# Trial-by-trial design notes: a 63-residue minibinder against a tail assembly chaperone

The target is a tail assembly chaperone, possibly just one domain of it.

Target sequence: MDLNNLKPTRAEEGAVMEVLHPDTEEVIEGMTVTLLGQDSSVFKNLKRRKQNAMLTRMSKGKKAVSMDADTLERDALDEVVALTVDWKGFELDGKKLPFNDENARMVYSEYEWLMQQAQEFVANRSNFF

Starting binder sequence: MSRRKKDPYAWLLAELERAGEDPYGGMPPSVEVEEGESKASVKAKINAKLKEAEEEYVKRVNQ

In silico complex, binder last:
Amino acid sequence: MDLNNLKPTRAEEGAVMEVLHPDTEEVIEGMTVTLLGQDSSVFKNLKRRKQNAMLTRMSKGKKAVSMDADTLERDALDEVVALTVDWKGFELDGKKLPFNDENARMVYSEYEWLMQQAQEFVANRSNFF
Amino acid sequence: MSRRKKDPYAWLLAELERAGEDPYGGMPPSVEVEEGESKASVKAKINAKLKEAEEEYVKRVNQ
């Protein structure tokens, strides 16, 4: 086996997640999200920035004020939006919903089941081989 | 499979666990979500756990 075939190269290129119906768990045909993985430069930079921000807060002695449930929610949303690079088959009010950061933020905020699917997809490195 | 995808707050609870891994050092914080519990109530439990983890961290680094 060539070791190049065992690298998660799709983490940087993006991997396609098939969206599952939130109740039946069946694949919704034609509805996909393209996501970057944990080994991508985008994710590594986000993790580094979070660590640096935490160290800065601790040096100022106010670290507890900057970490709460609302901050966790916003940071998780920011991360998933940053890792989302495309989608297909999304509609709203009968019209095609174009992919952009504003729409991705709205969709993940209103459809937490999709946020969960995206987050779990990113966390599973096998999706990016 | 461990947790079902029907857990309405699983993504937030996972982020809570990530927040507790490196900066605070101890056991990852977790909260129990009751049936029908509001998101606001879950966030209040998360805030309490984060405060406990911070207090434990402060005690450890001030030894």

Every structure and every effect on binding described here was computed by a prediction model, so treat them all as reasoned guesses, not measurements.

## 1. Y24I and I46F

If Y24I and I46F were engineered into this binder together, the target was predicted to find it a looser partner, so the starting design remained the baseline. Y24 is in the binder's first helix and I46 in its second. The pair swapped an aromatic for a branched aliphatic at one site and did the reverse at the other. Neither the baseline nor the variant was placed on the target with any confidence, so no contact could be blamed, and the two mutations can't be separated.

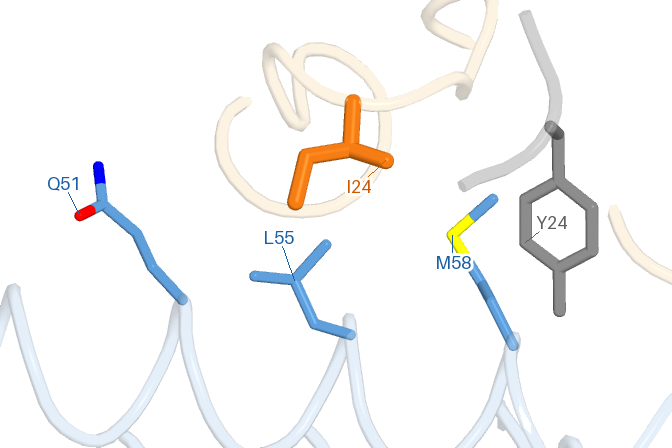
Close-up of Y24I, with the old binder laid onto the new pose: old side chain gray, new one orange, and target residues Q51, L55 and M58 blue. These views use one predicted model apiece and draw its polar contacts as dashes; the description keeps to bonds found in a majority of the models.

## 2. W11S and K43L

With W11S and K43L made together, predicted binding was poorer, and the baseline stayed put. W11, in the first helix, went from a large aromatic to a small polar side chain. K43, in the second helix, lost its positive charge and became greasy. The model still had no reliable placement for either version. The loss can't be traced to a contact, or assigned to one mutation over the other.

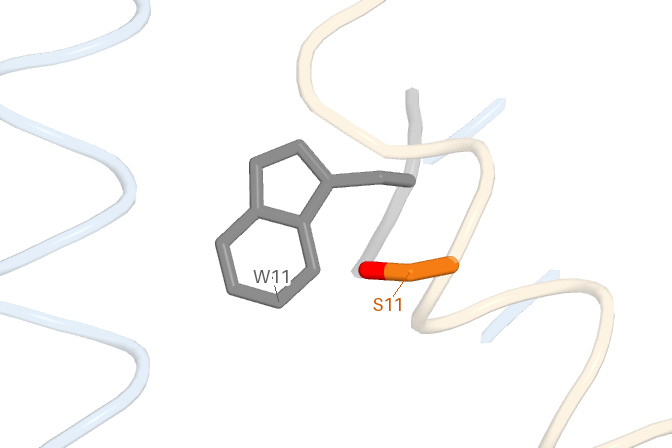
Close-up of W11S, with the old binder laid onto the new pose; no target residue is close enough to be drawn.

## 3. L16H

If I had to sum up L16H in a word, it would be "worse", on the model's prediction, and it was not kept. L16 is in the first helix, and this mutation replaced an aliphatic side chain with a polar, aromatic ring. As a single change it does isolate the position: something about leucine here mattered to the prediction. What that was the contacts couldn't say, since the binder's position on the target was uncertain both before and after.

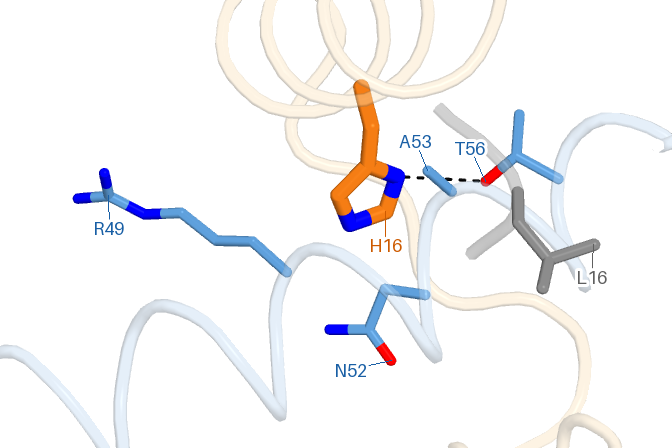
Close-up of L16H, with the old binder laid onto the new pose and target residues R49, N52, A53 and T56 drawn.

## 4. W11V and Y57M

The variant carrying W11V and Y57M was predicted to bind more weakly than the baseline, which therefore stood. Both mutations removed an aromatic ring, one from the first helix and one from the second, and put a smaller or more flexible hydrophobic side chain in its place. Loss of aromatic surface is a possible reason, but only a guess: neither model gave a dependable interface, and the two changes came as a pair.

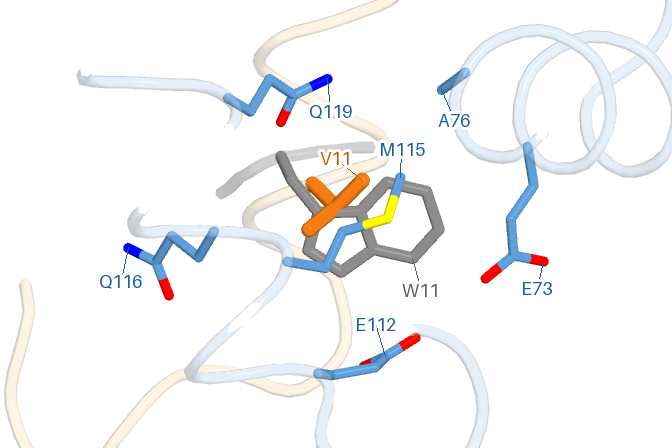
Close-up of W11V, with target residues E73, A76, E112, M115, Q116 and Q119 drawn.

## 5. N47Q

The outcome of N47Q for engagement of the target was a predicted loss, and N47 was retained. This is a subtle mutation in the second helix: the side chain keeps its amide and gains one carbon of length. Since the polarity is the same, the extra length is the likeliest culprit. No contact backed that up, because the docked position wasn't trustworthy for either version.

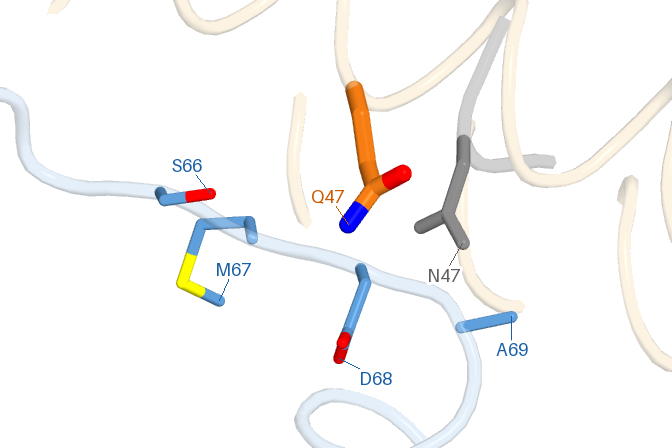
Close-up of N47Q, with target residues S66, M67, D68 and A69 drawn.

## 6. E15Q

The interface after E15Q was, by prediction, about as stable as before, and the mutation was not carried forward. E15 sits in the first helix. Glutamine has nearly the same shape as glutamate but no charge. In the variant, Q15 rested against A76 of the target, whereas the baseline offered no dependable contact for comparison. Removing the negative charge apparently did neither harm nor good by itself.

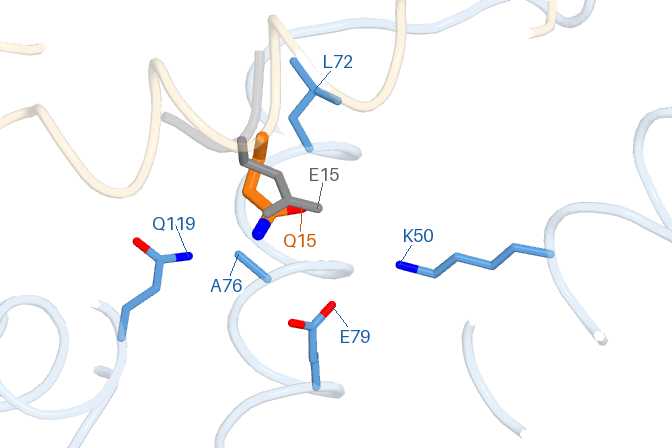
Close-up of E15Q, with target residues K50, L72, A76, E79 and Q119 drawn.

## 7. R18K

With R18K in the first helix, the target was expected to find the binder a looser partner, so R18 stayed. Lysine keeps the positive charge of arginine but has a different, smaller head group. Charge alone therefore didn't satisfy the model at this position. With no reliable placement before or after, the contacts gave no further explanation.

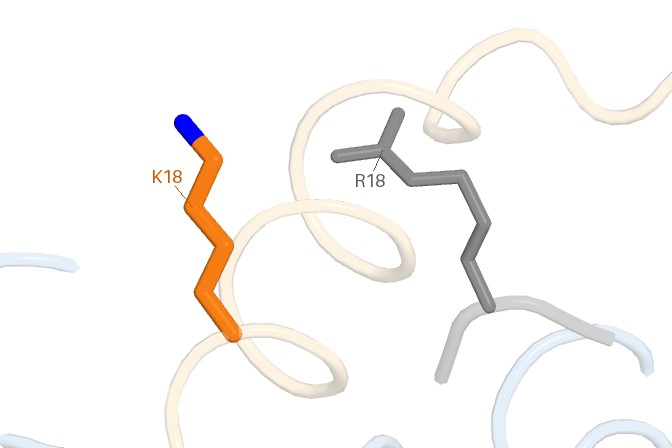
Close-up of R18K, with the old binder laid onto the new pose; no target residue is close enough to be drawn.

## 8. E54Y

With E54Y made, predicted binding was comparable, and the baseline was left as it was. E54 is in the second helix, and the mutation traded an acidic side chain for a large aromatic one. Y54 lay against A64 and S66 of the target, but the baseline had no firm contacts to set against these. Whatever the ring gained was probably offset by something else, and the contacts don't show what.

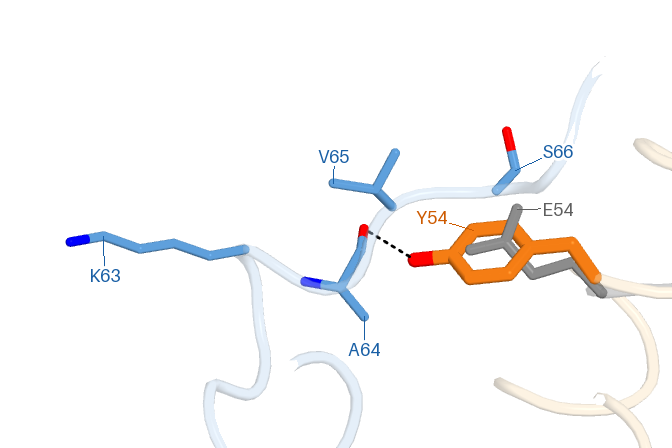
Close-up of E54Y, with target residues K63, A64, V65 and S66 drawn.

## 9. E15M

In a word, E15M was "better" as far as the model could tell, and it became the new baseline. This was the same first-helix position as in trial 6, now given a long hydrophobic side chain. M15 was modelled against L72, D75 and A76 of the target, where E15 had shown no dependable contact. Because uncharged Q15 had made no real difference, the gain probably came from methionine's greasy surface meeting L72 and A76, not simply from losing the charge.

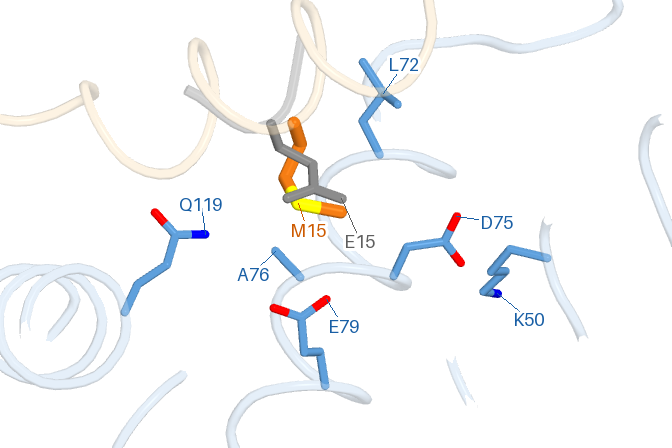
Close-up of E15M, with target residues K50, L72, D75, A76, E79 and Q119 drawn.

## 10. K43F

The K43F variant was predicted to bind far more weakly than the baseline and was dropped. The E15M baseline had a usable interface model, so this position could finally be read. In the second helix, K43 formed salt bridges with D70 and E73 of the target and also lay against A69 and E73. With phenylalanine there, the model no longer settled on a reliable placement. The likely reason is charge: an aromatic ring can't pair with two acids.

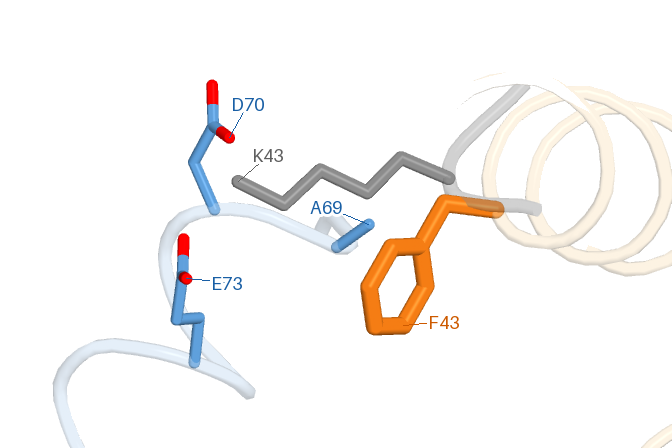
Close-up of K43F, with the variant laid onto the earlier design's pose and target residues A69, D70 and E73 drawn.

## 11. L16M

The outcome of L16M was another predicted loss, and the baseline kept its leucine. L16 had been nestled against L72 of the target. Methionine is also hydrophobic, yet with it the model lost its confident placement. Greasiness by itself was evidently not enough here, and the shape of leucine may suit the spot better, though the contacts don't prove it.

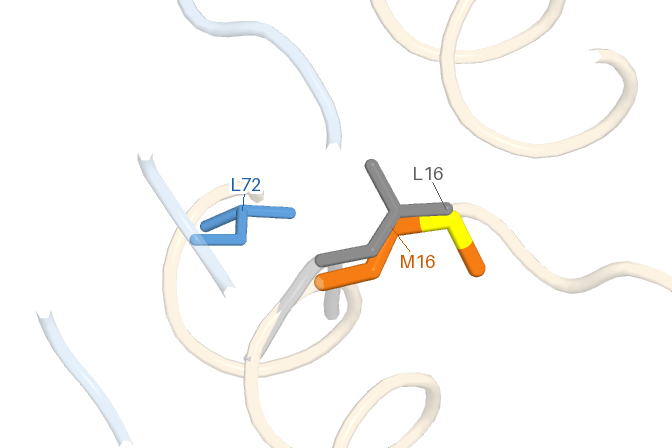
Close-up of L16M, with target residue L72 drawn.

## 12. K43N

After K43N, the interface was predicted to be far less stable, so K43 was kept. The baseline lysine had the same partners as in trial 10: salt bridges to D70 and E73, plus contact with A69 and E73. Asparagine is polar but shorter and uncharged, and the confident placement disappeared again. Since both a greasy and a polar replacement failed in the model, the shared fault was plausibly the missing positive charge.

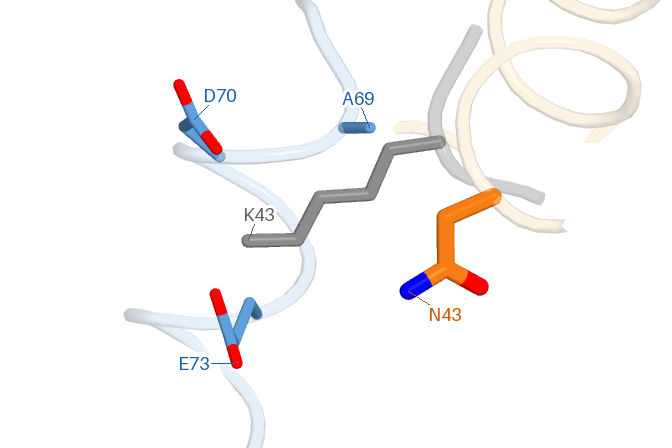
Close-up of K43N, with the variant laid onto the earlier design's pose and target residues A69, D70 and E73 drawn.

## 13. D7N and A14I

With D7N and A14I engineered in together, the target was predicted to find the binder a tighter partner, and both mutations entered the baseline. D7 is in the loop before the first helix. Its backbone hydrogen bond to Q116 of the target was lost, leaving N7 only grazing that residue. At position 14, in the first helix, alanine had just brushed Q119, while the larger isoleucine made solid contact with it. P23 also lost its contact with M54. The added bulk at 14 may have helped, but the pair was never split.

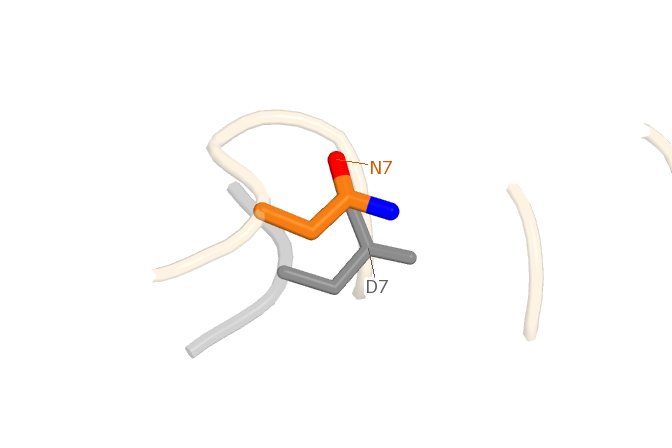
Close-up of D7N; no target residue is close enough to be drawn.

## 14. Y24I and E54W

With Y24I and E54W combined, predicted binding was poorer, and neither was kept. In the baseline, Y24 had no steady partner on the target and E54 only skimmed A64. I24 was no better connected, but W54 reached M58, K62 and V65, and the binder's Y57 gained contact with M58. On paper that is more contact, so the contacts don't explain the drop. It is a useful reminder that added contact isn't always added predicted affinity.

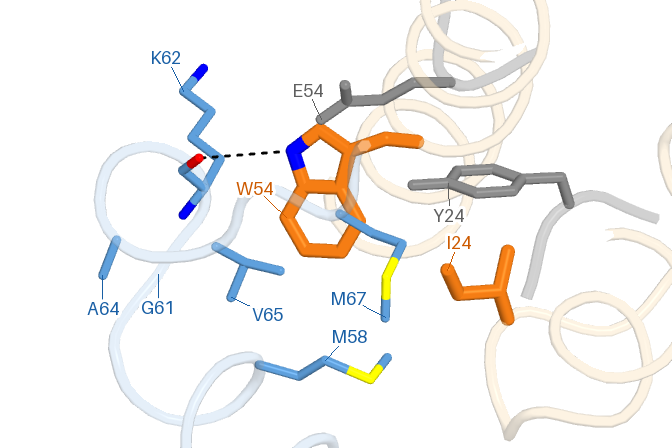
Close-up of E54W and Y24I, with target residues M58, G61, K62, A64, V65 and M67 drawn.

## 15. R18F

R18F, in a word, was "worse" by prediction, and the arginine remained. R18 had formed a salt bridge with E79 of the target. F18 gave that up for a glancing touch on A123, and the whole binder moved in the model. W11 lost its backbone hydrogen bond to Q119, and L12 and M15 both came away from L72, while P23 regained M54. Loss of the charge pairing is a reasonable explanation here, although R18K in trial 7 showed that a positive charge alone was not sufficient.

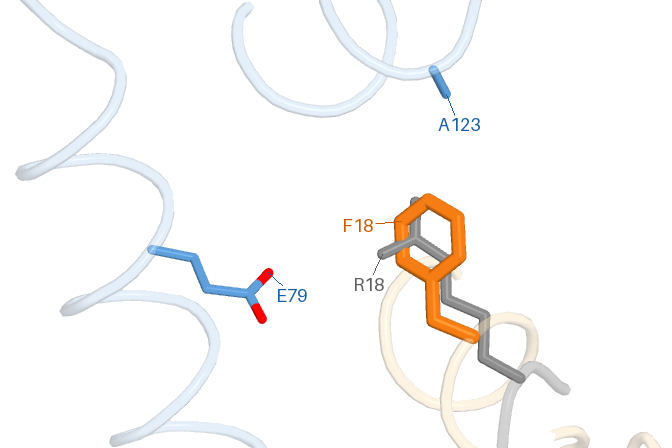
Close-up of R18F, with target residues E79 and A123 drawn.

## 16. P23Y

The P23Y variant was predicted to bind far more strongly than the baseline, and it became the new one. P23, near the end of the first helix, had no steady contact with the target. Y23 settled against Q51, M54 and M67. Elsewhere, Y9 reached E112, and W11 exchanged its backbone hydrogen bond to Q119 for a hydrogen bond to E112 and packing against Q119. L12 lost L72, and M15 lost D75. The gain probably reflects a broad aromatic side chain covering two methionines that proline had left alone.

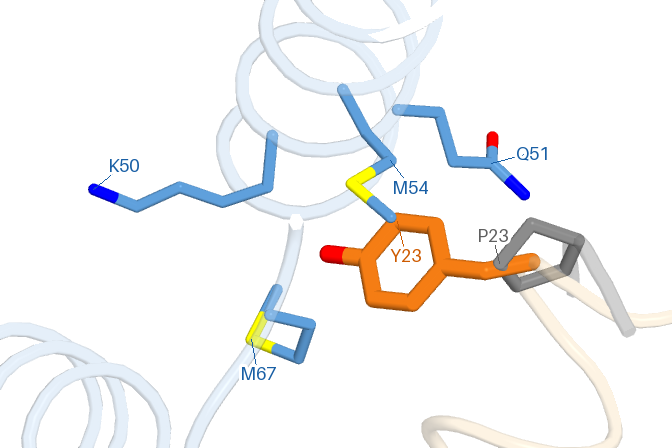
Close-up of P23Y, with the old binder laid onto the new pose and target residues K50, Q51, M54 and M67 drawn.

## 17. R3K and I14F

The outcome of R3K with I14F was a predicted improvement, and both mutations were carried forward. K3, in the N-terminal loop, grazed E25 of the target just as R3 had. In the first helix, I14 had touched E120, whereas F14 lay against Q119 and A123. W11 recovered its backbone hydrogen bond to Q119, L12 regained L72 and M15 regained D75. In exchange, Y9 lost E112, and W11 and M15 lost their packing against Q119. The larger hydrophobic ring at 14 is the more visible change, but the trial didn't isolate it.

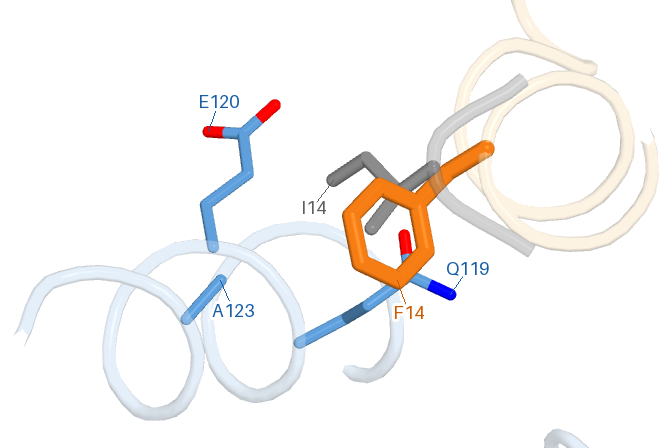
Close-up of I14F, with target residues Q119, E120 and A123 drawn.

## 18. L16Q

After L16Q, the interface was predicted to be far less stable, so the baseline was unchanged. L16 had been in firm contact with L72 of the target, and Q16 only skimmed it. The binder's Y24 also lost its contact with M54. A polar amide is probably a poor match for a leucine partner.

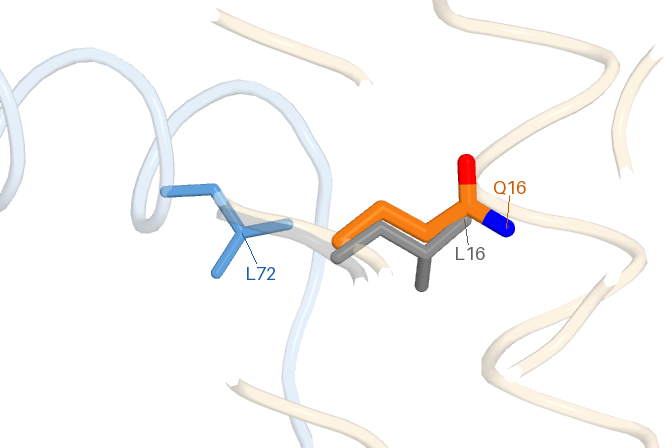
Close-up of L16Q, with target residue L72 drawn.

## 19. L50N

With L50N in the second helix, the target was predicted to find the binder a much looser partner, and L50 was kept. L50 had rested against M67 and D68. N50 kept M67, adding a side-chain hydrogen bond to its backbone, but lost D68. Nearby, D22 lost its salt bridge with K47, and Y23 traded Q51 and M67 for V65. A19 gained M67 and N47 gained D68. The new hydrogen bond evidently didn't make up for the lost hydrophobic side chain and the rearrangement around it.

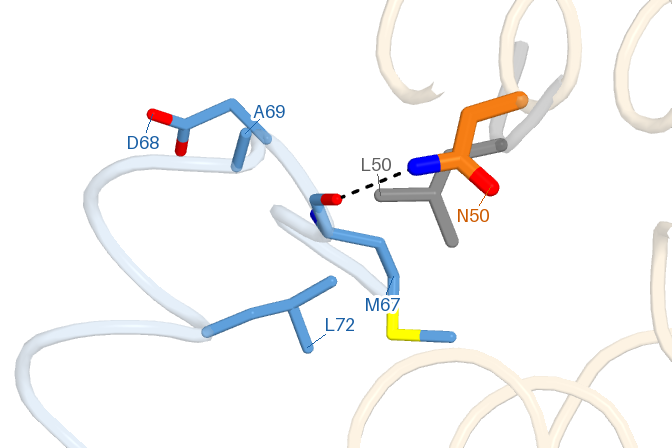
Close-up of L50N, with target residues M67, D68, A69 and L72 drawn.

## The design that came out on top

The best design was the baseline set in trial 17, carrying R3K, D7N, A14F, E15M and P23Y relative to the start. It was predicted to be far better than the starting design, with a confidently modelled interface.

Final binder sequence: MSKRKKNPYAWLLFMLERAGEDYYGGMPPSVEVEEGESKASVKAKINAKLKEAEEEYVKRVNQ

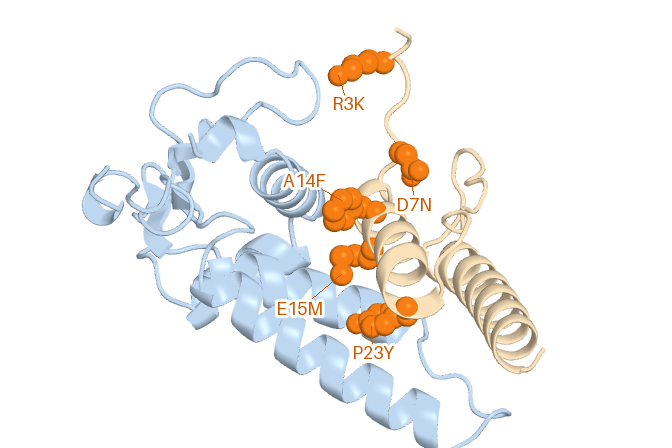
The whole final complex, with the target pale blue, the binder pale orange, and the side chains that differ from the start shown as orange spheres.

## What this target wants from a binder

The predictions favor a first helix with a hydrophobic face. L16 should stay leucine: histidine, methionine and glutamine all lost ground there, and it sits against the target's L72. Position 15 favored methionine, next to L72, D75 and A76, over glutamate or glutamine. Position 14 seems to favor bulk near Q119 and A123, though both of its gains came alongside a loop mutation. Position 23 favored tyrosine, which covers M54 and M67.

Charge matters at two places. K43 faces D70 and E73, and both single replacements, F and N, were far worse. R18 pairs with E79, and neither lysine nor phenylalanine matched it.

In the second helix, L50 should stay hydrophobic against M67, and N47, whose side chain hydrogen-bonds to the backbone of A69, didn't tolerate even a slightly longer amide. W11 has broad contacts, including A76 and M115, and is best left alone, but its replacements were only tried in pairs. The same doubt applies to Y24, I46 and Y57. At position 54, tyrosine brought no gain, and tryptophan was only tried beside Y24I.

What the predictions advise against is removing the positive charge facing D70 and E73, putting polar groups against L72 or M67, and counting new contacts as proof of better binding.